# Minibinder design against 5'-deoxynucleotidase

Target, 5'-deoxynucleotidase: MKDIVNFLFEVGMLQKTPRTGFQFLGSGCESVAEHILRTIFIGYTLCKLEKDVDESRVLKMCLFHDLPEARTGDMNYVNKKYVTVDEEKAVRELTETLFFGIDIKSCIDEFNERKTREALIAGDADQLALILQLKEYGDLGNKYSKEWIDFAIQRLCTENARETARRIMETDSSDWWFKDKGEWWINGSRRMNSGSGD

Starting binder: DIYDEKARYGQEVYNKATALLKELEARPDAKSDRVQRAVRRVYRLYHRLILKVLSSDDPEEYKRVIAEFDAEKKKILEELR

A model of the two together, with the target as the first chain:
């Protein structure tokens, strides 16, 4: 039980671990935990678009793929030119005290090997999370984000992920909440409750 | 205790599965469709068996899980001959 509680505290470090790729854009801040959260939702969505997929495995790979970064930190493409991380040691030491740790380790292994359909879907979810965030920055005016998105799209492995990316690029990131620019944004519920009916 | 047994048998399934994956990847025909399908069968097998170990409190079930892995391994290798 003590080892399980220690694991739960260690997971919390992901909230405090910055994603470092956005340093190149001069703006934006995302934790590893925030990236994982959106990756899980995307993985779920991609599973619903696919047939005969082990959804549980996809979701667990999305959940666990960056867990070792609680110990190693997140390394961007420039960092990787000069830094080698011992991810295997981080995963082993993180999981070896947990009776269910082998389930975690096996998901990370499968994600990294990219030899199953489920691992390709989880990898695409990871890339789409990056694409969505870059799209949000681009919609706010960051000029460099578009070229980076184009490279990320080239990494996608499944057709449903490629189609999702096309739809992302055709959608303003504000559409879901700021499409209707009517009276609500002036008055809120106070004016609507006063009986205008509009 | 039962959690120590789960960890031990889970590790054994993992060790057997990774050894089989290494064996398949070392084959001259490793890139072939039939070997790649076998690789995916091993991944499905060991995820399922690890979950069987974790979800059961019966130590006799853990022994059956190991026997099931060994039987499936034999079947996979026979199909690749």
């Amino acid at each position: 039980m003590k080892d399980i509680v220690n694991f739960l505290f260690e997971v919390g470090m992901l909230q405090k671990t910055p994603r470092t790729g956005f340093q190149f854009l001069g703006s934006g801040c995302e934790s590893v935990a925030e990236h994982i959260l959106r990756t899980i939702f995307i993985g779920y969505t991609l599973c619903k678009l696919e047939k005969d997929v082990d959804e549980s495995r996809v979701l667990k790979m999305c959940l666990f793929h960056d867990l070792p970064e609680a110990r190693t930190g997140d390394m961007n493409y420039v960092n990787k030119k000069y830094v080698t991380v011992d991810e295997e040691k981080a995963v082993r030491e993180l999981t070896e005290t947990l009776f269910f740790g082998i389930d975690i380790k096996s998901c990370i292994d499968e994600f990294n090997e990219r030899k199953t359909r489920e691992a390709l879907i989880a990898g695409d979810a990871d890339q789409l999370a990056l694409i969505l965030q870059l799209k949000e920055y681009g919609d706010l005016g960051n000029k460099y984000s578009k070229e980076w998105i184009d490279f990320a799209i080239q990494r996608l492995c499944t057709e449903n992920a490629r189609e999702t990316a096309r739809r992302i690029m055709e959608t303003d990131s504000s559409d879901w909440w700021f499409k209707d620019k009517g009276e609500w944004w002036i008055n809120g519920s106070r004016r609507m409750n006063s009986g205008s009916g509009d | 205790d039962i959690y120590d047994e789960k960890a031990r048998y889970g590790q054994e399934v993992y060790n057997k599965a990774t050894a089989l994956l290494k064996e398949l990847e070392a084959r001259p025909d490793a890139k072939s469709d039939r070997v790649q399908r076998a690789v995916r069968r091993v991944y499905r097998l060991y995820h399922r068996l690890i979950l069987k170990v974790l979800s059961s409190d019966d130590p006799e079930e853990y022994k059956r899980v190991i026997a099931e892995f060994d039987a499936e391994k034999k079947k996979i290798l026979e199909e690749l001959r």

All structures here are modeled, and the effects on binding are computed estimates that no experiment has tested.

Step 1. H47E+L54Y changes two residues on the binder's second helix. H47 lies against target R57, S106 and C107 and hydrogen bonds to S106 and E110, while L54 rests on target F99, F100 and D103. The pair of swaps is expected to lower affinity for the target sharply, so the starting design stays the running best. The variant has no reliable modeled placement from which to read new contacts. Glutamate may be repelled by target E110, and tyrosine may be too large for the leucine's site, but the two effects cannot be separated.

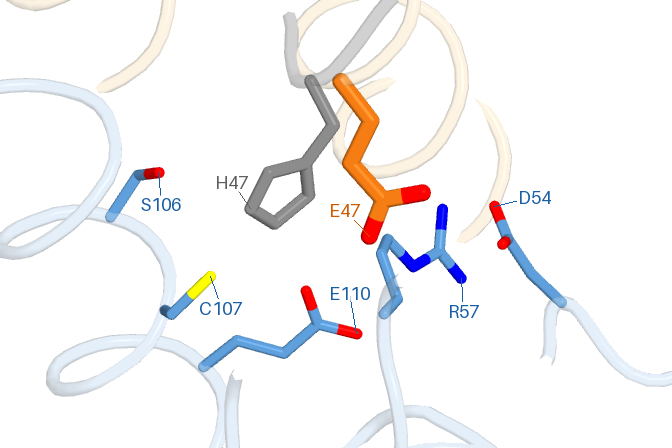
H47E overlaid on the earlier pose, with the old side chain gray, the new one orange and target D54, R57, S106, C107 and E110 blue. In every panel, a dashed line is a polar contact in that particular model; the discussion ignores those that don't recur across predictions.

Step 2. G10D+L54E replaces a first-helix glycine that grazes target I102 and the leucine that covers target F99, F100 and D103. When these swaps are applied, contact with the target should weaken greatly, and they are dropped. No clear binding geometry emerges. Both put a negative charge beside hydrophobic side chains and near target D103, where a carboxylate would probably lose its water without finding a partner.

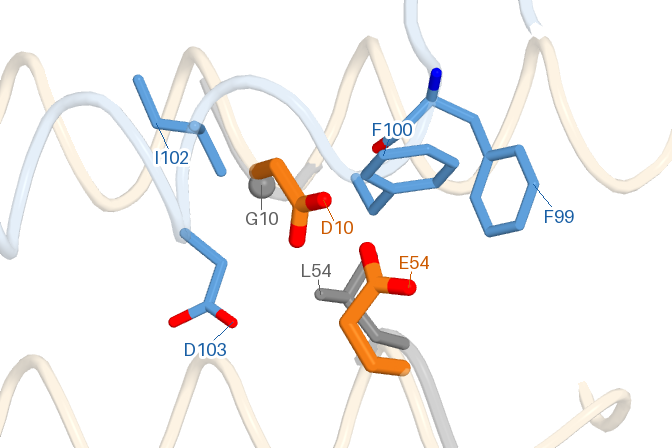
G10D+L54E overlaid on the earlier pose, with target F99, F100, I102 and D103.

Step 3. R44F alters a second-helix arginine that only brushes target R57. The swap likely disfavors complex formation by a wide margin and is not kept. The variant cannot be placed on the target with confidence, and the slight original contact does not explain so large a loss. One possibility is that the arginine's charge helps near a target surface rich in acidic residues.

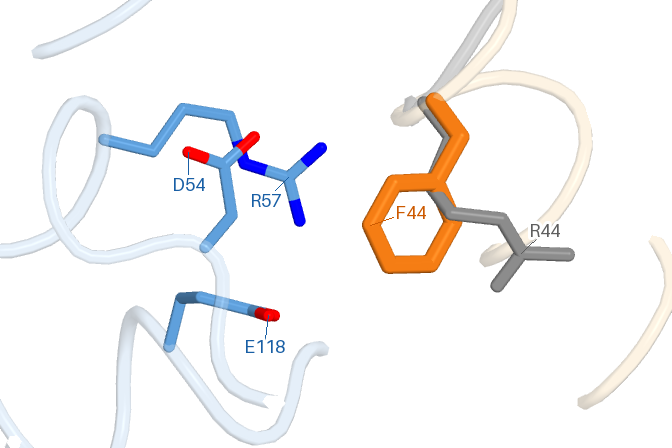
R44F overlaid on the earlier pose, with target D54, R57 and E118.

Step 4. A7K lengthens a small first-helix residue that touches target F99. Should the binder carry A7K, its predicted affinity will rise substantially, and this variant becomes the running best. K7 keeps the F99 contact, adds target L98 and hydrogen bonds to the backbone of target E96. Lysine probably suits the site because its carbon chain can lie along the hydrophobic loop while its amino group reaches a backbone carbonyl. The gain comes even though binder Y14 loses its hydrogen bond to target K105, and binder H47 loses its packing against target S106 and its hydrogen bond to E110.

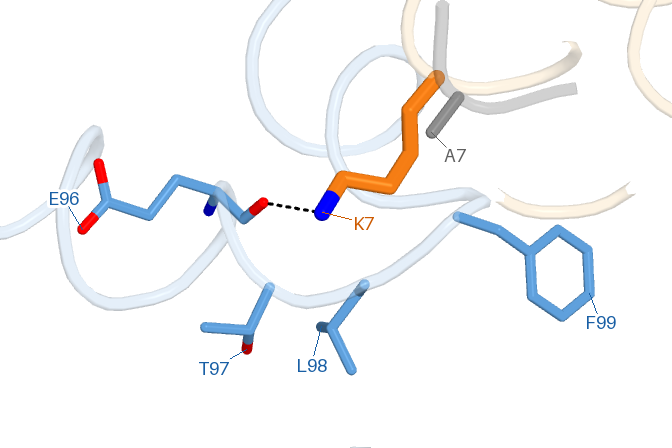
A7K with target E96, T97, L98 and F99.

Step 5. K6T+Y14L falls on the first helix, where K6 leans on target F99, and Y14 lies against target I102 and K105 and hydrogen bonds to D109. The variant is predicted to be strongly affinity-lowering and is set aside. Its position on the target is unresolved. Leucine has no hydroxyl to offer D109, and threonine is shorter than lysine and less suited to a helix, so either swap could be responsible.

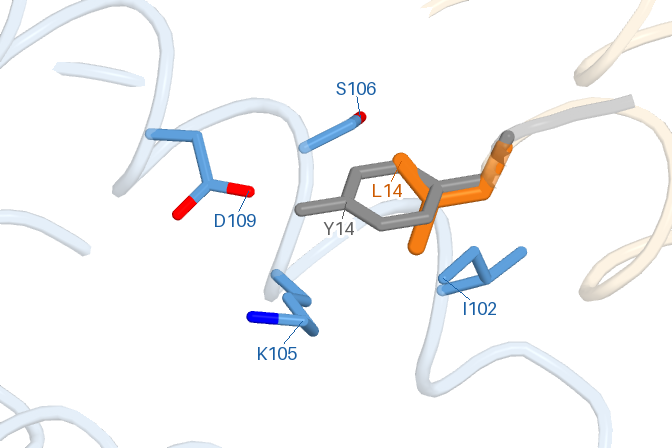
Y14L overlaid on the earlier pose, with target I102, K105, S106 and D109.

Step 6. Y3N+E25D changes both ends of the first helix. Y3 sits against target F99, and E25 lies near the like charge of target E113. This pair is expected to lower affinity for the target, leaving the running best unchanged. N3 still touches F99, and D25 forms a salt bridge with target K115. Any benefit from that bridge appears too small to offset the loss of the aromatic ring beside F99.

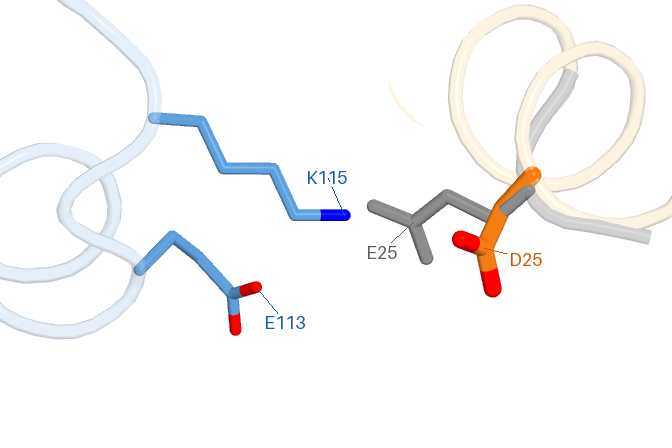
E25D with target E113 and K115.

Step 7. Y3N alone replaces the tyrosine that meets target F99. When it is applied, contact with the target should weaken, so the running best keeps Y3. N3 remains against F99, but a small polar amide presumably covers a phenyl ring less well than tyrosine does. This swap could therefore account for the loss in step 6 without any harm from E25D.

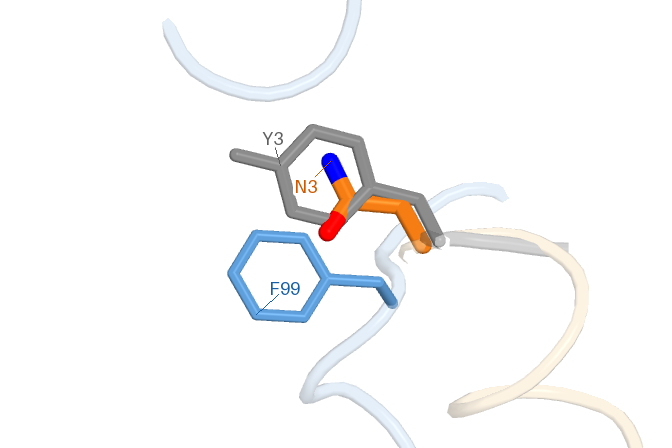
Y3N with target F99.

Step 8. Y3V+Q11K+H47E spans both interface helices. In the running best, Y3 contacts target F99, Q11 skims target I102, and H47 lies against target R57 and hydrogen bonds to it. The combination likely disfavors complex formation heavily and is discarded. No dependable bound arrangement is found. Glutamate might look like a good partner for R57, but target D54 and D103 are also nearby and could repel it. H47E shares in a large loss here as in step 1, though in neither case is it isolated.

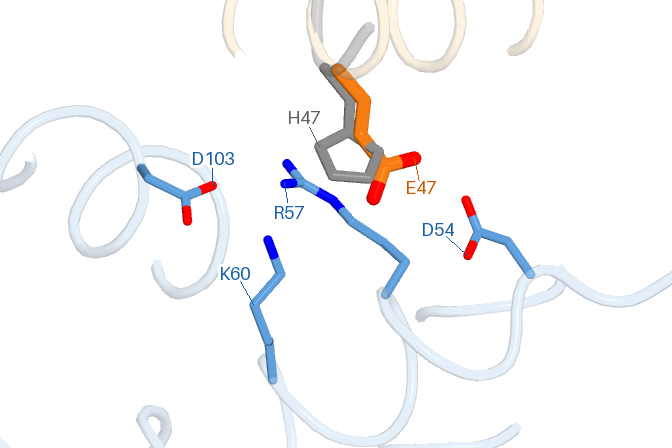
H47E overlaid on the earlier pose, with target D54, R57, K60 and D103.

Step 9. Y43N+I50Y alters the second helix, where Y43 rests on target E110 and T116, and I50 on target I102 and D103. Should the binder carry both swaps, its predicted affinity will fall steeply, and neither is retained. The modeled complex is too uncertain to show new contacts. Asparagine probably gives up the broad surface of the ring at position 43, while tyrosine may overfill the space at position 50.

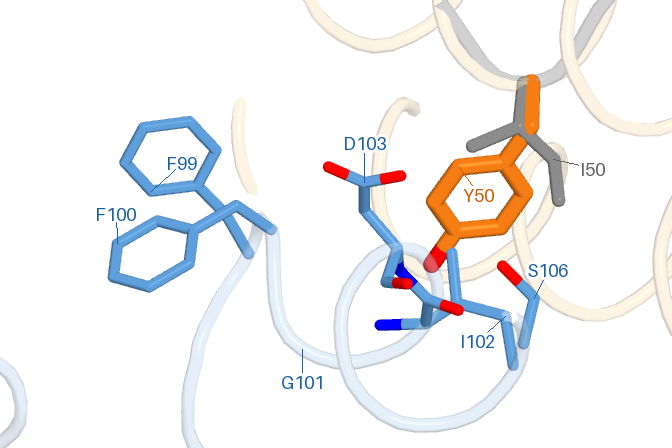
I50Y overlaid on the earlier pose, with target F99, F100, G101, I102, D103 and S106.

Step 10. I50R changes only the isoleucine that lies against target I102 and D103. The variant is predicted to be severely affinity-lowering, and I50 stays. It finds no settled position on the target. Although arginine could in principle pair with D103, the result suggests that this site needs a compact hydrophobic side chain and has little room for a long, charged one.

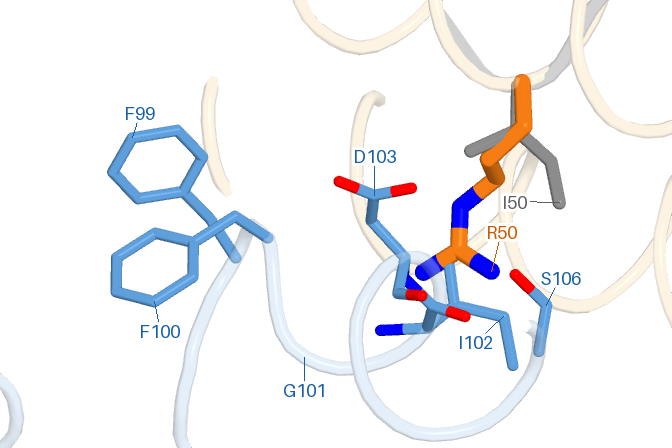
I50R overlaid on the earlier pose, with target F99, F100, G101, I102, D103 and S106.

Step 11. R37A+K52R+K75E changes two residues on the second helix and one on the third, none in lasting contact with the target. The set is expected to lower affinity and is not adopted. The new residues make no lasting contact either, so contacts do not explain the result. The binder does become more negative overall, which may be unfavorable near this acidic site.

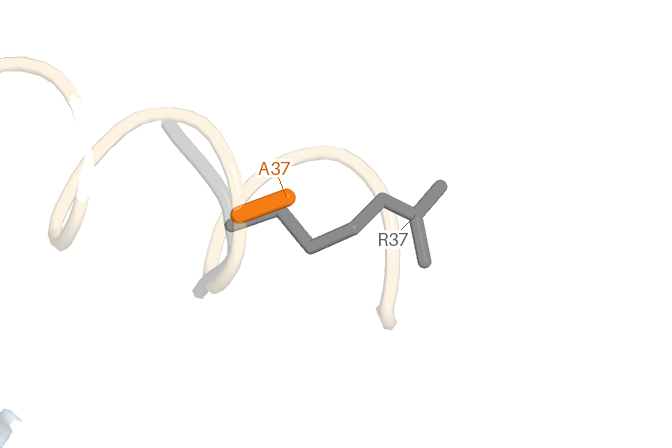
R37A, with no target residue close enough to be drawn.

Step 12. E25L removes the binder carboxylate that sits near target E113. When it is applied, contact with the target should weaken, and the running best stands. L25 has no steady partner on the target. Elsewhere, binder Y14 regains its hydrogen bond to target K105, and binder H47 settles against target S106 and C107 but loses its hydrogen bond to R57. Removing the like charge is apparently not enough, perhaps because leucine is poorly suited to the charged surroundings of target E113 and K115.

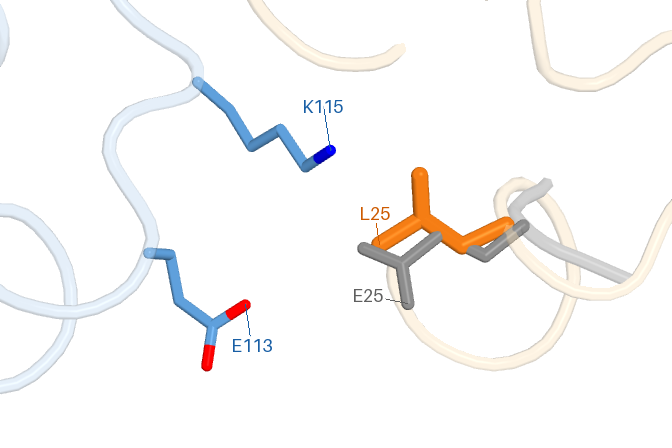
E25L with target E113 and K115.

Step 13. Y3K+K6I replaces two first-helix residues that both lie against target F99. The pair likely disfavors complex formation to a large degree and is dropped. No trustworthy placement is obtained. Lysine removes the ring at position 3, and branched isoleucine may not follow the face of F99 as the flexible K6 does. K6 is also replaced in the large loss of step 5, which hints at its importance without proving it.

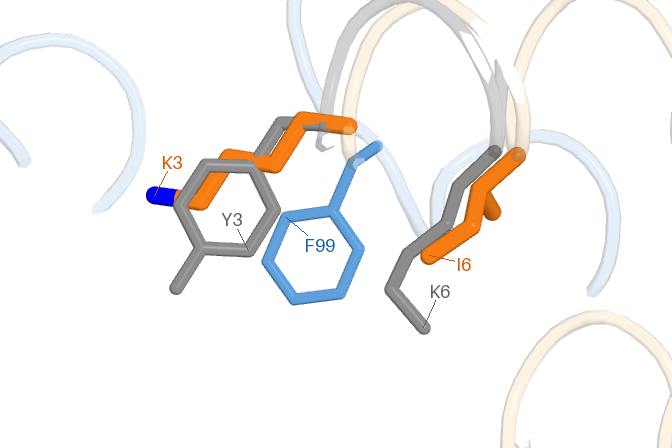
Y3K+K6I with target F99.

Step 14. Y3N+Y46R+K52R changes the tyrosine against target F99, a second-helix tyrosine against target S106, and a lysine with no regular target contact. Should the binder carry these swaps, its predicted affinity will rise, and all three enter the running best. N3 still meets F99, R52 makes no steady contact, and R46 lightly touches target S106, D109, E110 and E113. Binder Y43 gains a hydrogen bond to E113, binder E25 is no longer close to that residue, and binder H47 loses its hydrogen bond to target R57. Because Y3N alone is unfavorable, the gain presumably comes from the other swaps. A positive charge beside three target carboxylates makes Y46R the plausible source, but it is not tested alone.

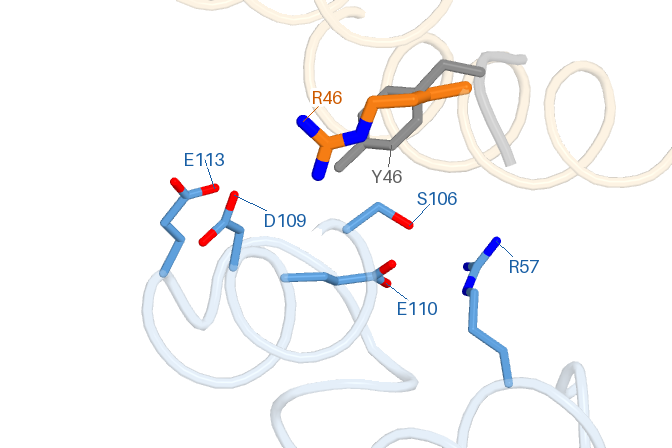
Y46R with target R57, S106, D109, E110 and E113.

Step 15. K6E+G10I+I50M involves the lysine on target F99, the glycine just within reach of target I102, and the isoleucine on target I102 and D103. The variant is predicted to be strongly affinity-lowering and is not carried forward. Its binding geometry is undefined. Isoleucine at position 10 may crowd I102, methionine may fit position 50 less snugly, and K6E adds negative charge near an acidic surface. Their separate shares are unknown.

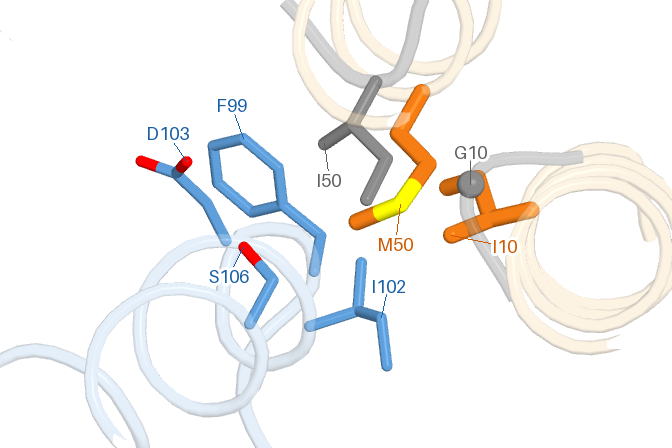
G10I+I50M with target F99, I102, D103 and S106.

Step 16. L51E+R81Q changes a second-helix leucine in glancing contact with target K60 and D103, along with the binder's terminal residue, which has no steady target contact. The pair is expected to raise affinity for the target and becomes the running best. E51 forms a salt bridge with K60, binder R46 now rests against target S106, and Q81 remains without a partner. Trading a little-used leucine for a charge pair is the likelier cause, although a contribution from R81Q cannot be excluded.

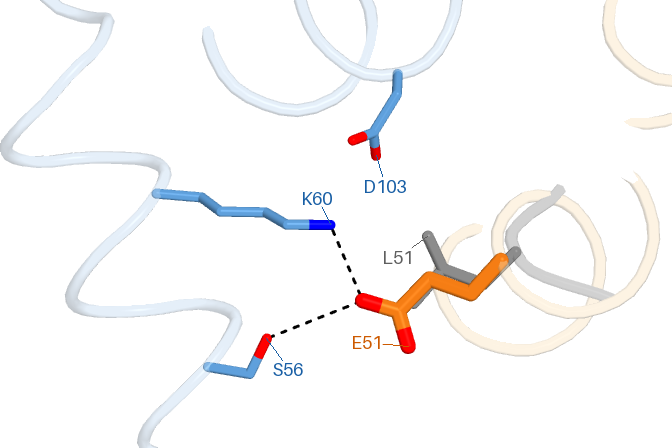
L51E with target S56, K60 and D103.

The best design overall carries Y3N+A7K+Y46R+L51E+K52R+R81Q, from steps 4, 14 and 16. It is predicted to bind far better than the starting design, and its interface is modeled with confidence.

Final binder: DINDEKKRYGQEVYNKATALLKELEARPDAKSDRVQRAVRRVYRLRHRLIERVLSSDDPEEYKRVIAEFDAEKKKILEELQ

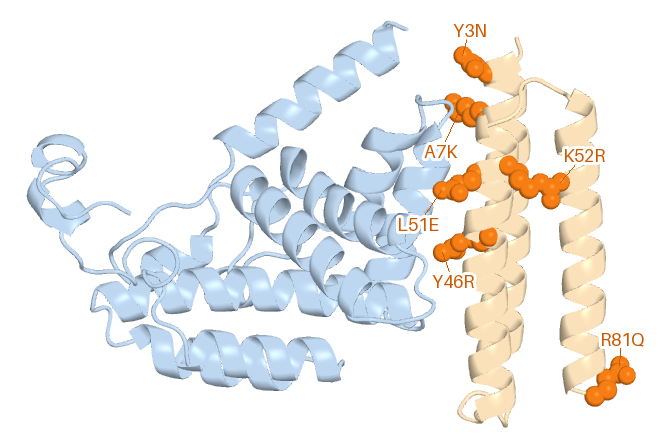
The whole final complex, with the target pale blue, the binder pale orange and the side chains that differ from the start as orange spheres.

The predictions favor a binder that covers the target's hydrophobic patch at F99, F100 and I102 with closely fitting side chains. On the second helix, that means aliphatic residues such as I50 and L54. On the first, K6 and K7 lie against target F99, with K7 also reaching the backbone of target E96, while Y14 covers target I102 and hydrogen bonds to D109. Binder position 3 accepts asparagine in the final design, although tyrosine is favored in the only direct comparison.

Around that patch, the predictions favor polar groups matched to their immediate neighbors. Binder Y43 spreads over target E110, E113, K115 and T116, and binder R40 also meets T116. Binder R46 hydrogen bonds to the backbone of target S106 near a run of acidic residues, H47 lies against target R57 and K60, and E51 pairs with target K60.

The clearest things to avoid, each predicted from a single swap, are arginine at binder position 50, phenylalanine at 44 and leucine at 25. Combined swaps argue more tentatively against glutamate at 47, glutamate or tyrosine at 54, a larger residue in place of G10, and replacement of K6, Y14 or Y43.